# Editing an antibody Fv against the hydrogenase chaperone HypC/HupF

The target was the hydrogenase assembly chaperone HypC/HupF from the Methanomada group.

Target sequence: MCLAIPSKVIDIFEEDGEKYAVAEYKGVKQKAKLALLEDVNVGDYVLIHTGYALEKLSEEDAKITLDTWEELFDALDEMEGKNENINVPEDLKEIMKKE

Starting antibody Fv: VH: EVQLVESGGGLVQPGGSLRLSCAASGFTFSSFWMNWVRQAPGKGLEWVGEILSSTYGGTTHYAESVKGRFTISRDDSKNSLYLQMNSLKTEDTAVYYCAREYIPIIGDPYDKSKEMPWGQGTTVTVSS VL: DIVMTQTPLSLSVTPGQPASISCKSSQSLLRLDGYIALNWVLQKPGQSPQRLIYEVSKRDSGVPDRFSGSGSGTDFTLKISRVEAEDVGVYYCMQLQEGWTFGQGTKLEIK

Predicted complex (target, then binder):
């Protein structure tokens, strides 16, 4: 699954010479290694995958991306929770997982 | 071994102040978020607040019930977490625990920060 | 604020029998990446709290496999397949998505 959800950096720290960010999405936090990026600051948005921050996003781009993912998530959650007869094609699911 | 030891509890009158300490050992204290949780006699657990490990001075967040009266701070050079409690009320009577926050590295099966230790607690009694 | 509601608040169980505790959140805890920050904590008599289950269903080290967690969205369940005397105490669900919020606690006693 190639899911890269923009997350807001809310803390940065160093452990054993490695820099880490703590980033937040909907209040839930995860740690990500910053080894692949430079000049990450608290308040920046980053794409996180497999424990690494891969890319910084502008706040506007992060917001647009998050709004798109939130709309998709809400739609899928609604279908699964309320109508078992709705069948989302597998091809569509794969397209939606691309960034 | 990871250990958290709270101290500084005691008896205090309403309107008074008290400072709690939490001594940490067995882990890299500066790398972890820390929390205070309290438990009134015969009641459930209530989150008090947290402090981050940010290089920007350790941002804090508080439960609404203590905001403006309690201040969380840390001294990484002493591996210590603090809770300054001012304008104490009888409803602040509780056992106070410090706890290390678990923040996952999602997708890393060797994440060594999984443990979420709690201290043994220190008792604060606020009464006339 | 996310409110966590536990049922029942008290449970009296004959040793060897199953027990089930329900926890409901006032808001969905489901994330787009599928991670859910929902823990179960046990406080044995006279002890500090200790985590049993994290991420809905993952057991901490040393927790017997008779404990299992399940659920998603707003509805979560802790099950004990066969209650033993050492299981007595108060069980709390907690969410970690927006601050920390605990359920009211479920007191487990042996008949």
């Amino acid at each position: 699954m190639c899911l890269a959800i923009p997350s807001k950096v809310i803390d940065i720290f160093e452990e054993d010479g490695e820099k880490y960010a703590v980033a937040e999405y909907k209040g839930v936090k995860q740690k990500a290694k910053l080894a692949l990026l430079e000049d990450v600051n608290v308040g920046d948005y980053v794409l996180i995958h497999t424990g690494y921050a891969l890319e910084k996003l502008s706040e506007e781009d992060a917001k647009i991306t998050l709004d798109t993912w939130e709309e998709l998530f809400d739609a899928l959650d609604e279908m699964e929770g309320k109508n078992e007869n709705i069948n989302v094609p597998e091809d569509l699911k794969e397209i939606m997982k691309k960034e | 071994e990871v250990q958290l030891v709270e101290s500084g509890g005691g008896l205090v009158q309403p309107g008074g102040s008290l400072r709690l300490s939490c001594a940490a050992s067995g882990f890299t204290f500066s790398s972890f978020w820390m929390n205070w949780v309290r438990q009134a006699p015969g009641k459930g657990l209530e989150w008090v607040g947290e402090i981050l490990s940010s290089t920007y001075g350790g941002t804090t967040h508080y439960a609404e019930s203590v905001k403006g009266r309690f201040t969380i701070s840390r001294d990484d050079s002493k591996n210590s977490l603090y809770l300054q409690m001012n304008s104490l009320k009888t409803e602040d009577t509780a056992v106070y625990y410090c706890a290390r926050e678990y923040i996952p590295i999602i997708g890393d099966p060797y994440d060594k920060s999984k443990e979420m230790p709690w201290g043994q607690g220190t008792t604060v009694t606020v009464s006339s | 604020d996310i409110v966590m509601t536990q049922t029942p608040l008290s449970l009296s169980v004959t040793p060897g029998q199953p027990a089930s505790i329900s926890c409901k959140s006032s808001q969905s805890l489901l994330r787009l990446d599928g991670y859910i920050a929902l823990n179960w904590v046990l406080q044995k008599p006279g002890q500090s709290p200790q985590r049993l289950i994290y991420e809905v269903s993952k057991r901490d080290s040393g927790v017997p496999d008779r404990f299992s967690g399940s659920g998603s969205g707003t509805d979560f369940t802790l099950k004990i397949s066969r209650v033993e005397a050492e299981d007595v105490g108060v069980y709390y669900c907690m969410q970690l998505q927006e601050g920390w919020t605990f359920g009211q606690g479920t007191k487990l006693e042996i008949k």

Residues are numbered sequentially along each chain, without an antibody numbering scheme. All structures and outcomes here are computed predictions, untested by experiment.

The site lay mostly on the target's strands. In the starting model, heavy Trp33, Ser53 and Ser54 hydrogen-bonded to target Asp11, while CDR-H3, the third heavy-chain binding loop, lay against target Val22 and Lys29 through Lys31. The light chain covered target Tyr25 through Val28. Each variant was compared with its parent sequence, the best design up to that point.

## 1. Heavy S31H and T55I

With heavy S31H and T55I, the predicted association with the target seemed to deteriorate. Heavy Ser31 had rested against target Phe13 and Glu15, while heavy Thr55 grazed target Asp11 and Ile12. Larger side chains may have crowded this strand, but the variant had no reliable pose to confirm it.

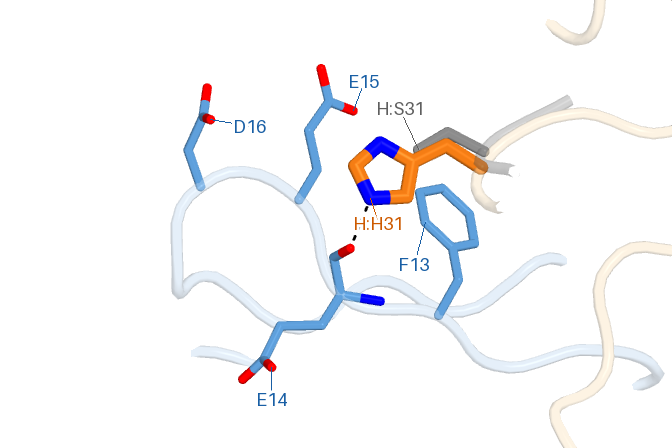
Heavy S31H, with the old side chain in gray, the new one in orange, and target Phe13 through Asp16 in blue. Dashes in these pictures mark polar contacts in a single prediction; the description keeps to bonds found in a majority of the models.

## 2. Heavy S31Y and I103W, light L32I

With heavy S31Y and I103W plus light L32I, the modelled affinity fell. Heavy Ile103 had fitted against target Val22 and Lys29 through Lys31, and light Leu32 against target Tyr25, Trp69 and Phe73. The two new rings may have been too bulky, though the complex could not be placed with confidence.

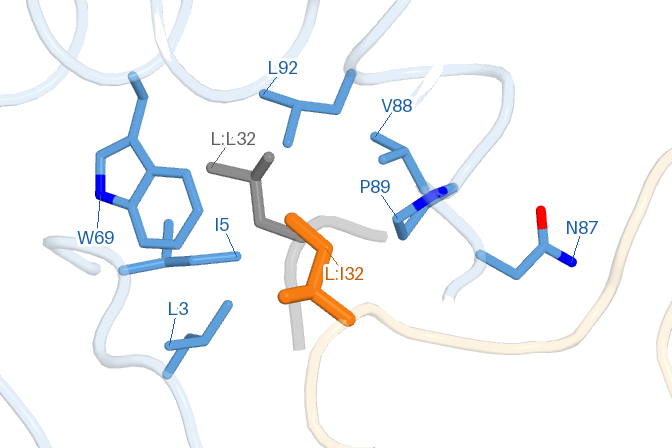
Light L32I, with target residues including Leu3, Ile5 and Trp69.

## 3. Light A37N

After light A37N, the predicted affinity was about the same. Light Ala37 had touched target Val28, whereas asparagine found no lasting partner. Elsewhere, heavy Ser53 gained a hydrogen bond to the backbone of target Ile12, perhaps offsetting the loss. The starting design remained the parent sequence.

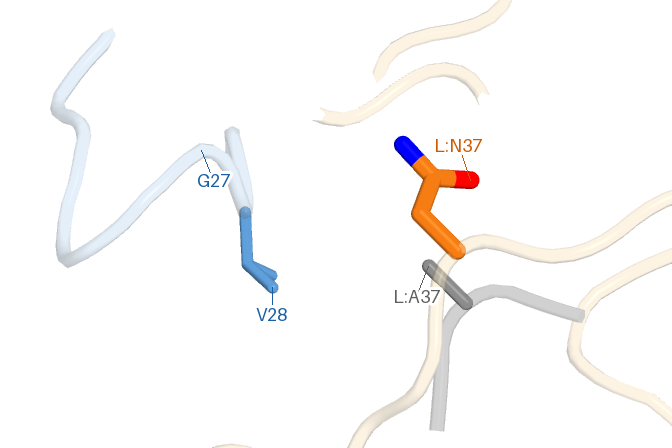
Light A37N, with target Gly27 and Val28.

## 4. Light R31E and E98G

For light R31E and E98G, the computed change in binding was an increase. Light Arg31 had contacted target Tyr25 and Val28, and glutamate kept only Val28. Light position 98 had no steady contact before or after.

The pose shifted. Heavy Ser53 gained a hydrogen bond to the backbone of target Ile12, the backbone of heavy Ile103 bonded to target Lys31, and heavy Ile105 reached target Tyr20. In exchange, heavy Glu101 lost its salt bridge to target Lys29, and heavy Ile103 left target Lys29 and Gln30. The benefit may have come from this resettling, but neither edit was tested alone. Both were carried forward.

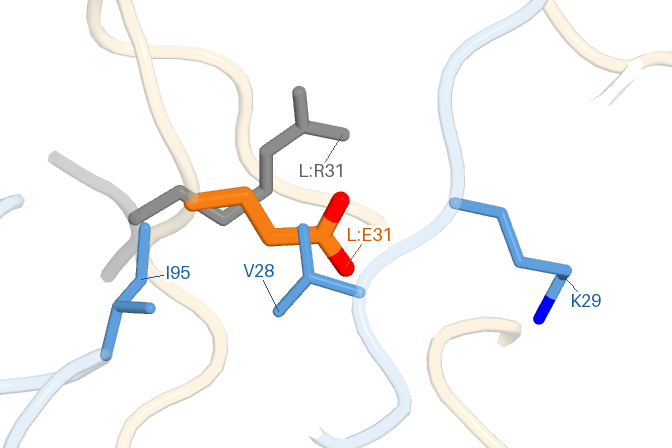
Light R31E, with the old binder laid onto the new pose and target Val28, Lys29 and Ile95 shown.

## 5. Heavy Y56D, I103L and G107L

Heavy Y56D, I103L and G107L greatly weakened predicted binding. Heavy Tyr56 had covered target Ile12 and Val42 and hydrogen-bonded to Asn41. Heavy Ile103 had met target Val22, and heavy Gly107 had skimmed target Thr50. No dependable pose emerged, but a charged aspartate beside two hydrophobic residues was one plausible cost.

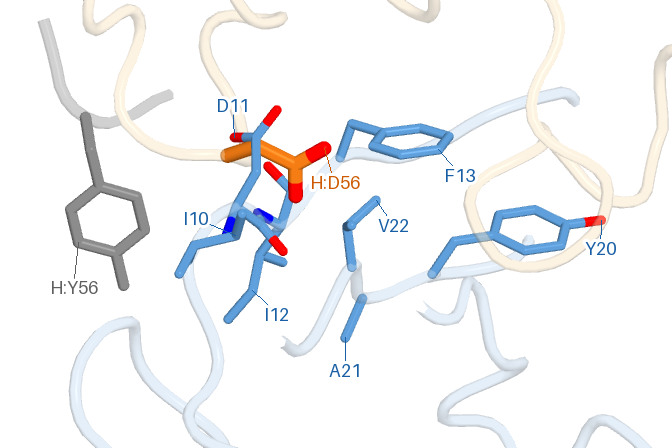
Heavy Y56D laid onto the parent's pose, with target residues including Asp11, Ile12 and Phe13.

## 6. Heavy I103V

The heavy I103V variant looked like a worse binder than the parent sequence in the model. Valine kept the backbone hydrogen bond to target Lys31 but lost contact with target Val22, suggesting that isoleucine's extra carbon supplied useful reach in this pose. Light Leu30 also parted from target Glu94.

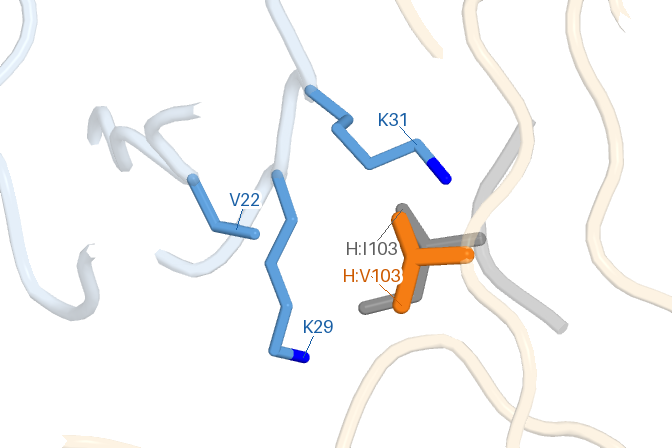
Heavy I103V, with target Val22, Lys29 and Lys31.

## 7. Heavy I103D

With heavy I103D, the predicted association seemed to hold. The pose was different, however: aspartate left target Val22 and Lys31 to touch and hydrogen-bond to target His49. The tie therefore did not show that a charge suited the original hydrophobic contact. The parent sequence kept isoleucine.

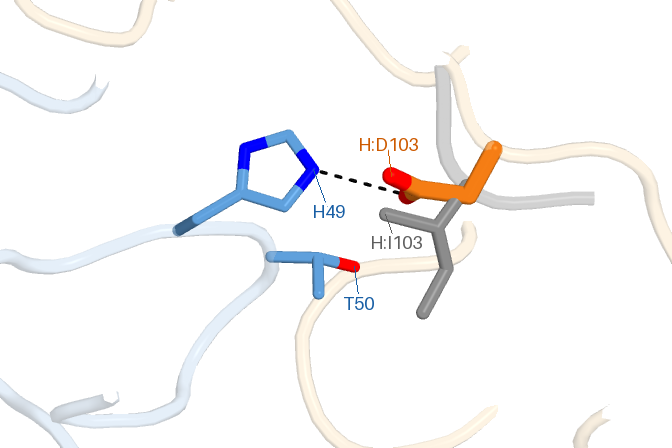
Heavy I103D, with the old binder laid onto the new pose and target His49 and Thr50 shown.

## 8. Heavy I103W

With heavy I103W, the computed affinity fell sharply. No trustworthy pose remained. As this was the only edit, a reasonable inference is that the broad indole ring could not fit where isoleucine had met target Val22 and Lys31.

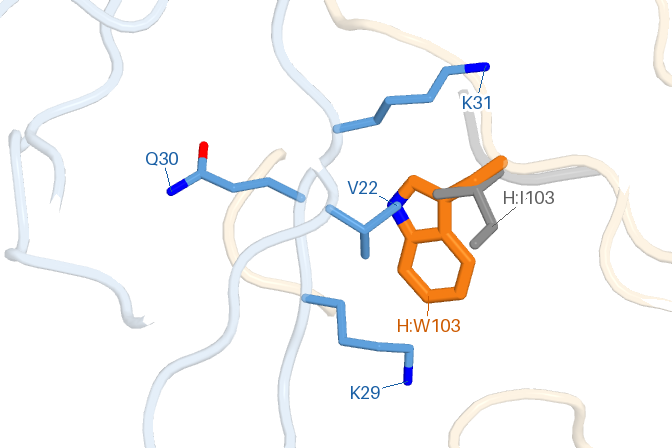
Heavy I103W, with target Val22, Lys29, Gln30 and Lys31.

## 9. Heavy S53P and I105D, light Q97Y

After heavy S53P and I105D plus light Q97Y, the expected affinity was much lower. Heavy Ser53 had bonded to target Asp11 through both backbone and side chain, and proline has neither an amide hydrogen nor a hydroxyl. Heavy Ile105 had leaned on target Tyr20, Lys31, Lys33 and Gly51, while light Gln97 had hydrogen-bonded to target Lys29 and Lys98. The new pose was uncertain, and any of the edits could have contributed.

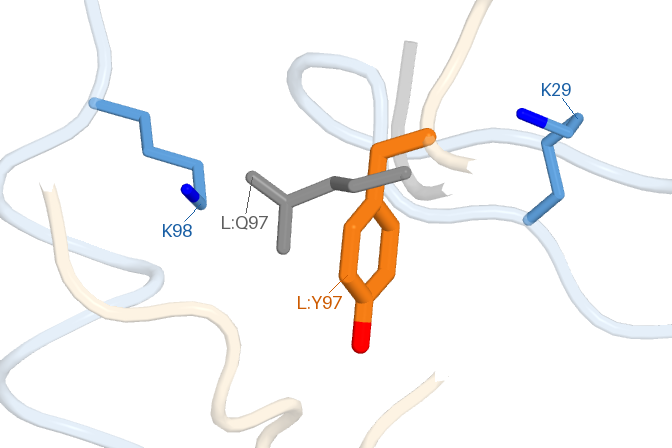
Light Q97Y laid onto the parent's pose, with target Lys29 and Lys98.

## 10. Heavy S31V and S53H

For heavy S31V and S53H, the predicted change in binding was a large decrease. Both serines had hydrogen-bonded along one target strand, heavy Ser31 to the Glu14 backbone and heavy Ser53 to Asp11 and the Ile12 backbone. The variant had no convincing pose, perhaps because such a close approach needed small polar side chains.

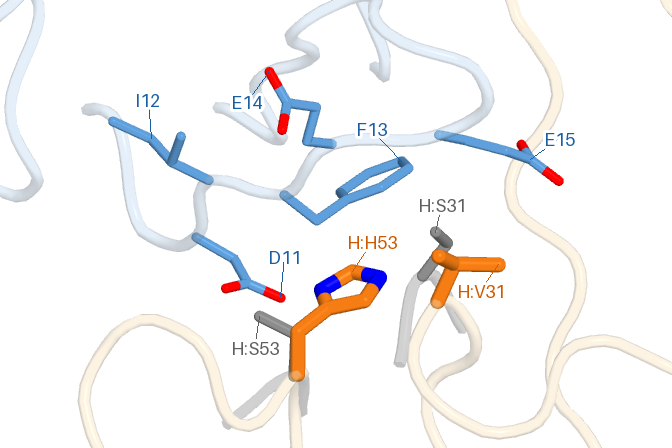
Heavy S53H and S31V, with target Asp11 through Glu15.

## 11. Heavy Y56F and D108Y, light L96H

Heavy Y56F and D108Y plus light L96H severely weakened modelled binding. The edits removed the hydroxyl of heavy Tyr56, which had bonded to target Asn41, and the charge of heavy Asp108, which had paired with target Lys33. Light Leu96 had only brushed target Lys29. The polar losses may have mattered, but the new geometry was too uncertain to tell.

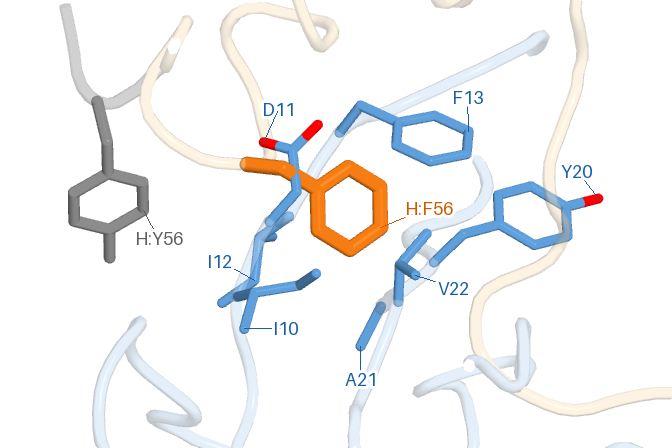
Heavy Y56F laid onto the parent's pose, with target residues including Ile10, Asp11 and Ile12.

## 12. Light E31P

The light E31P variant was predicted to be a better binder than the parent sequence. Proline gave up glutamate's contact with target Val28 and made no steady replacement. Meanwhile, heavy Ile103 regained packing against target Lys29, Gln30 and Lys31, although it lost its backbone bond to Lys31. Heavy Ile105 also left target Lys33, and light Ser28 left target Glu94. The gain was probably indirect, and the edit was carried forward.

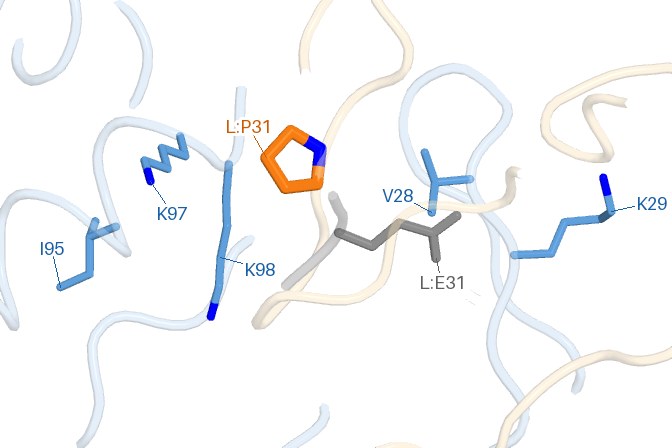
Light E31P, with target residues including Val28, Lys29 and Ile95.

## 13. Heavy I106H, light G34D

With heavy I106H and light G34D, the modelled association seemed to weaken. Heavy position 106 traded packing against target Gln30 for a backbone hydrogen bond with target Gly51. Light position 34 had no lasting contact in either form. Lost packing or the loss of glycine's flexibility could have been responsible.

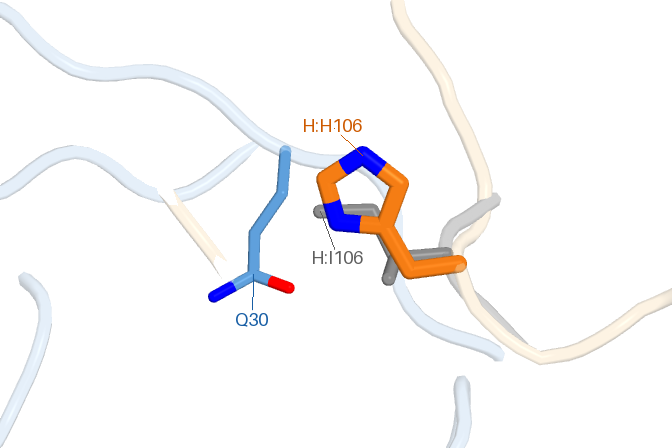
Heavy I106H, with the old binder laid onto the new pose and target Gln30 shown.

## 14. Heavy L52G and S113N, light P31E

With heavy L52G and S113N plus light P31E, the predicted affinity rose. The edited residues explained little. Heavy Gly52 only grazed target Asp11, where leucine had packed. Heavy Asn113 lost serine's hydrogen bond to target Lys31 and just brushed target Glu15, and light position 31 still had no steady contact.

Elsewhere, heavy Glu50 and Glu101 both gained salt bridges to target Lys29, and light Gly98 made a backbone hydrogen bond with target Gly27. These may have outweighed the hydrogen bonds lost from heavy Ser53 and Thr55 to target Ile12, and from light Leu96 to target Lys29. All three edits entered the parent sequence together.

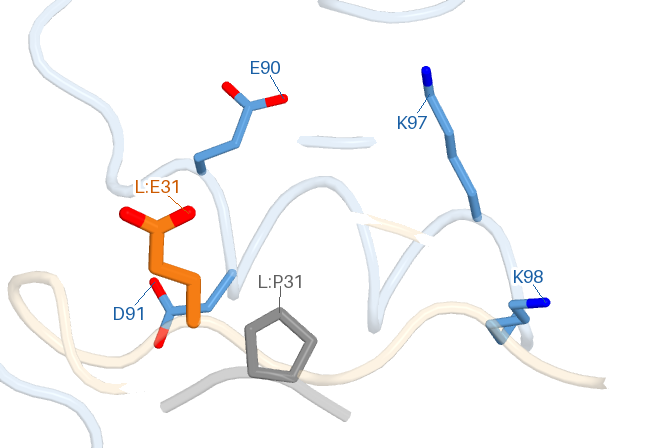
Light P31E, with target Glu90, Asp91, Lys97 and Lys98.

## 15. Heavy W33Q, Y56V and I106Q

After heavy W33Q, Y56V and I106Q, the computed affinity was far lower. Heavy Gln33 hydrogen-bonded to target Asp11 and Lys29 but lacked tryptophan's packing against them and Ile10. Heavy Val56 no longer reached target Ile12 or Val42. Heavy Gln106 kept a backbone bond with target Gly51 but left Gln30. Hydrogen bonds apparently could not make up for so much lost packing.

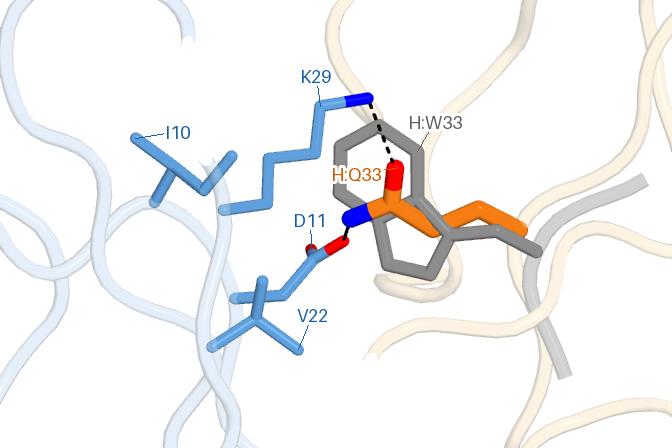
Heavy W33Q, with target Ile10, Asp11, Val22 and Lys29.

## 16. Light L30E, L32I and D33N

For light L30E, L32I and D33N, predicted binding showed essentially no change. Light Glu30 still touched target Val28 and exchanged target Tyr25 for a salt bridge with Lys26. Light Ile32 picked up target Tyr25, and light Asn33 added a backbone bond with target Lys98. The new contacts brought no clear gain, and the edits were not kept.

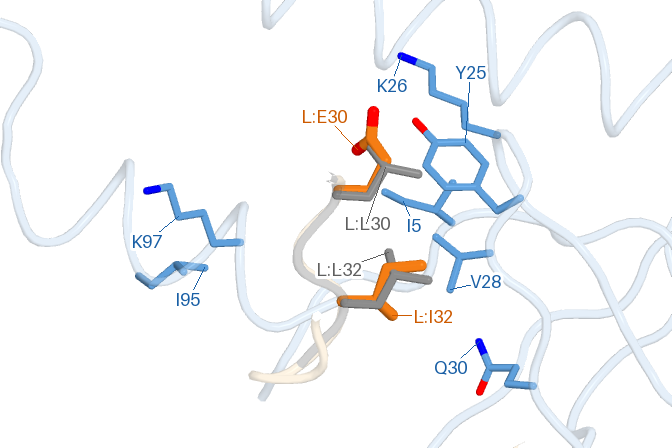
Light L30E and L32I, with target residues including Tyr25, Lys26 and Val28.

## 17. Light L30R

Light L30R had little effect on predicted binding and was not kept. Leucine had touched target Tyr25 and Val28, whereas arginine lay against Val28 and the like-charged Lys26. Heavy Ser53 also regained its bond to target Ile12. Both charges were thus tolerated at light position 30, perhaps because water screened them.

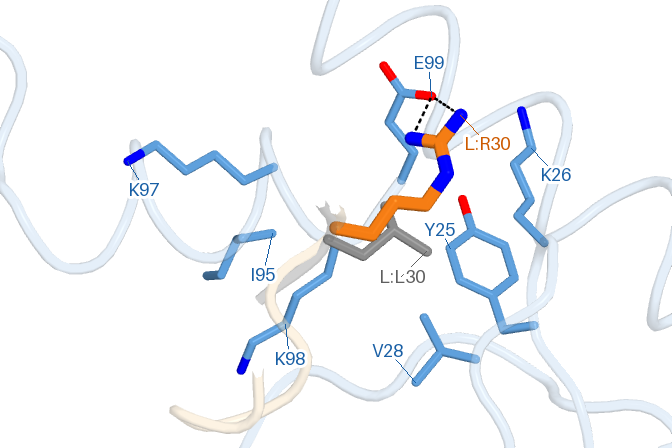
Light L30R, with target residues including Tyr25, Lys26 and Val28.

## The final design

Variant 14 was the best overall, differing from the start by heavy L52G and S113N and light R31E and E98G. Its predicted binding was far better than the starting design's, though confidence in the interface was only moderate.

Final sequence: VH: EVQLVESGGGLVQPGGSLRLSCAASGFTFSSFWMNWVRQAPGKGLEWVGEIGSSTYGGTTHYAESVKGRFTISRDDSKNSLYLQMNSLKTEDTAVYYCAREYIPIIGDPYDKNKEMPWGQGTTVTVSS VL: DIVMTQTPLSLSVTPGQPASISCKSSQSLLELDGYIALNWVLQKPGQSPQRLIYEVSKRDSGVPDRFSGSGSGTDFTLKISRVEAEDVGVYYCMQLQGGWTFGQGTKLEIK

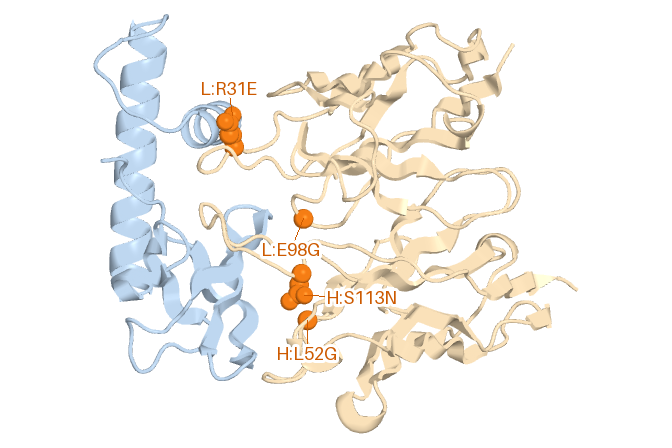
The final complex, with the target in pale blue, the binder in pale orange, and side chains that differ from the start as orange spheres.

## What this target wants from a binder

The predictions favored an interface carried mainly by the heavy chain. Aromatic heavy Trp33 and Tyr56 covered target Ile10, Ile12 and Val42, while small polar heavy Ser31 and Ser53 fitted against target Asp11 through Glu15. In this pose, heavy position 103 preferred isoleucine against target Val22, with aliphatic heavy Ile105 and Ile106 continuing over target Lys31 and Gln30. Acidic heavy Glu50 and Glu101 paired with target Lys29, and heavy Asp108 with target Lys33. The light chain, around target Tyr25 through Val28, was more tolerant.

The models argued against shortening heavy Ile103 to valine or enlarging it to tryptophan. Less directly, since those edits came in groups, they also argued against enlarging heavy Ser31 and Ser53 or trading aromatic packing for smaller or polar side chains.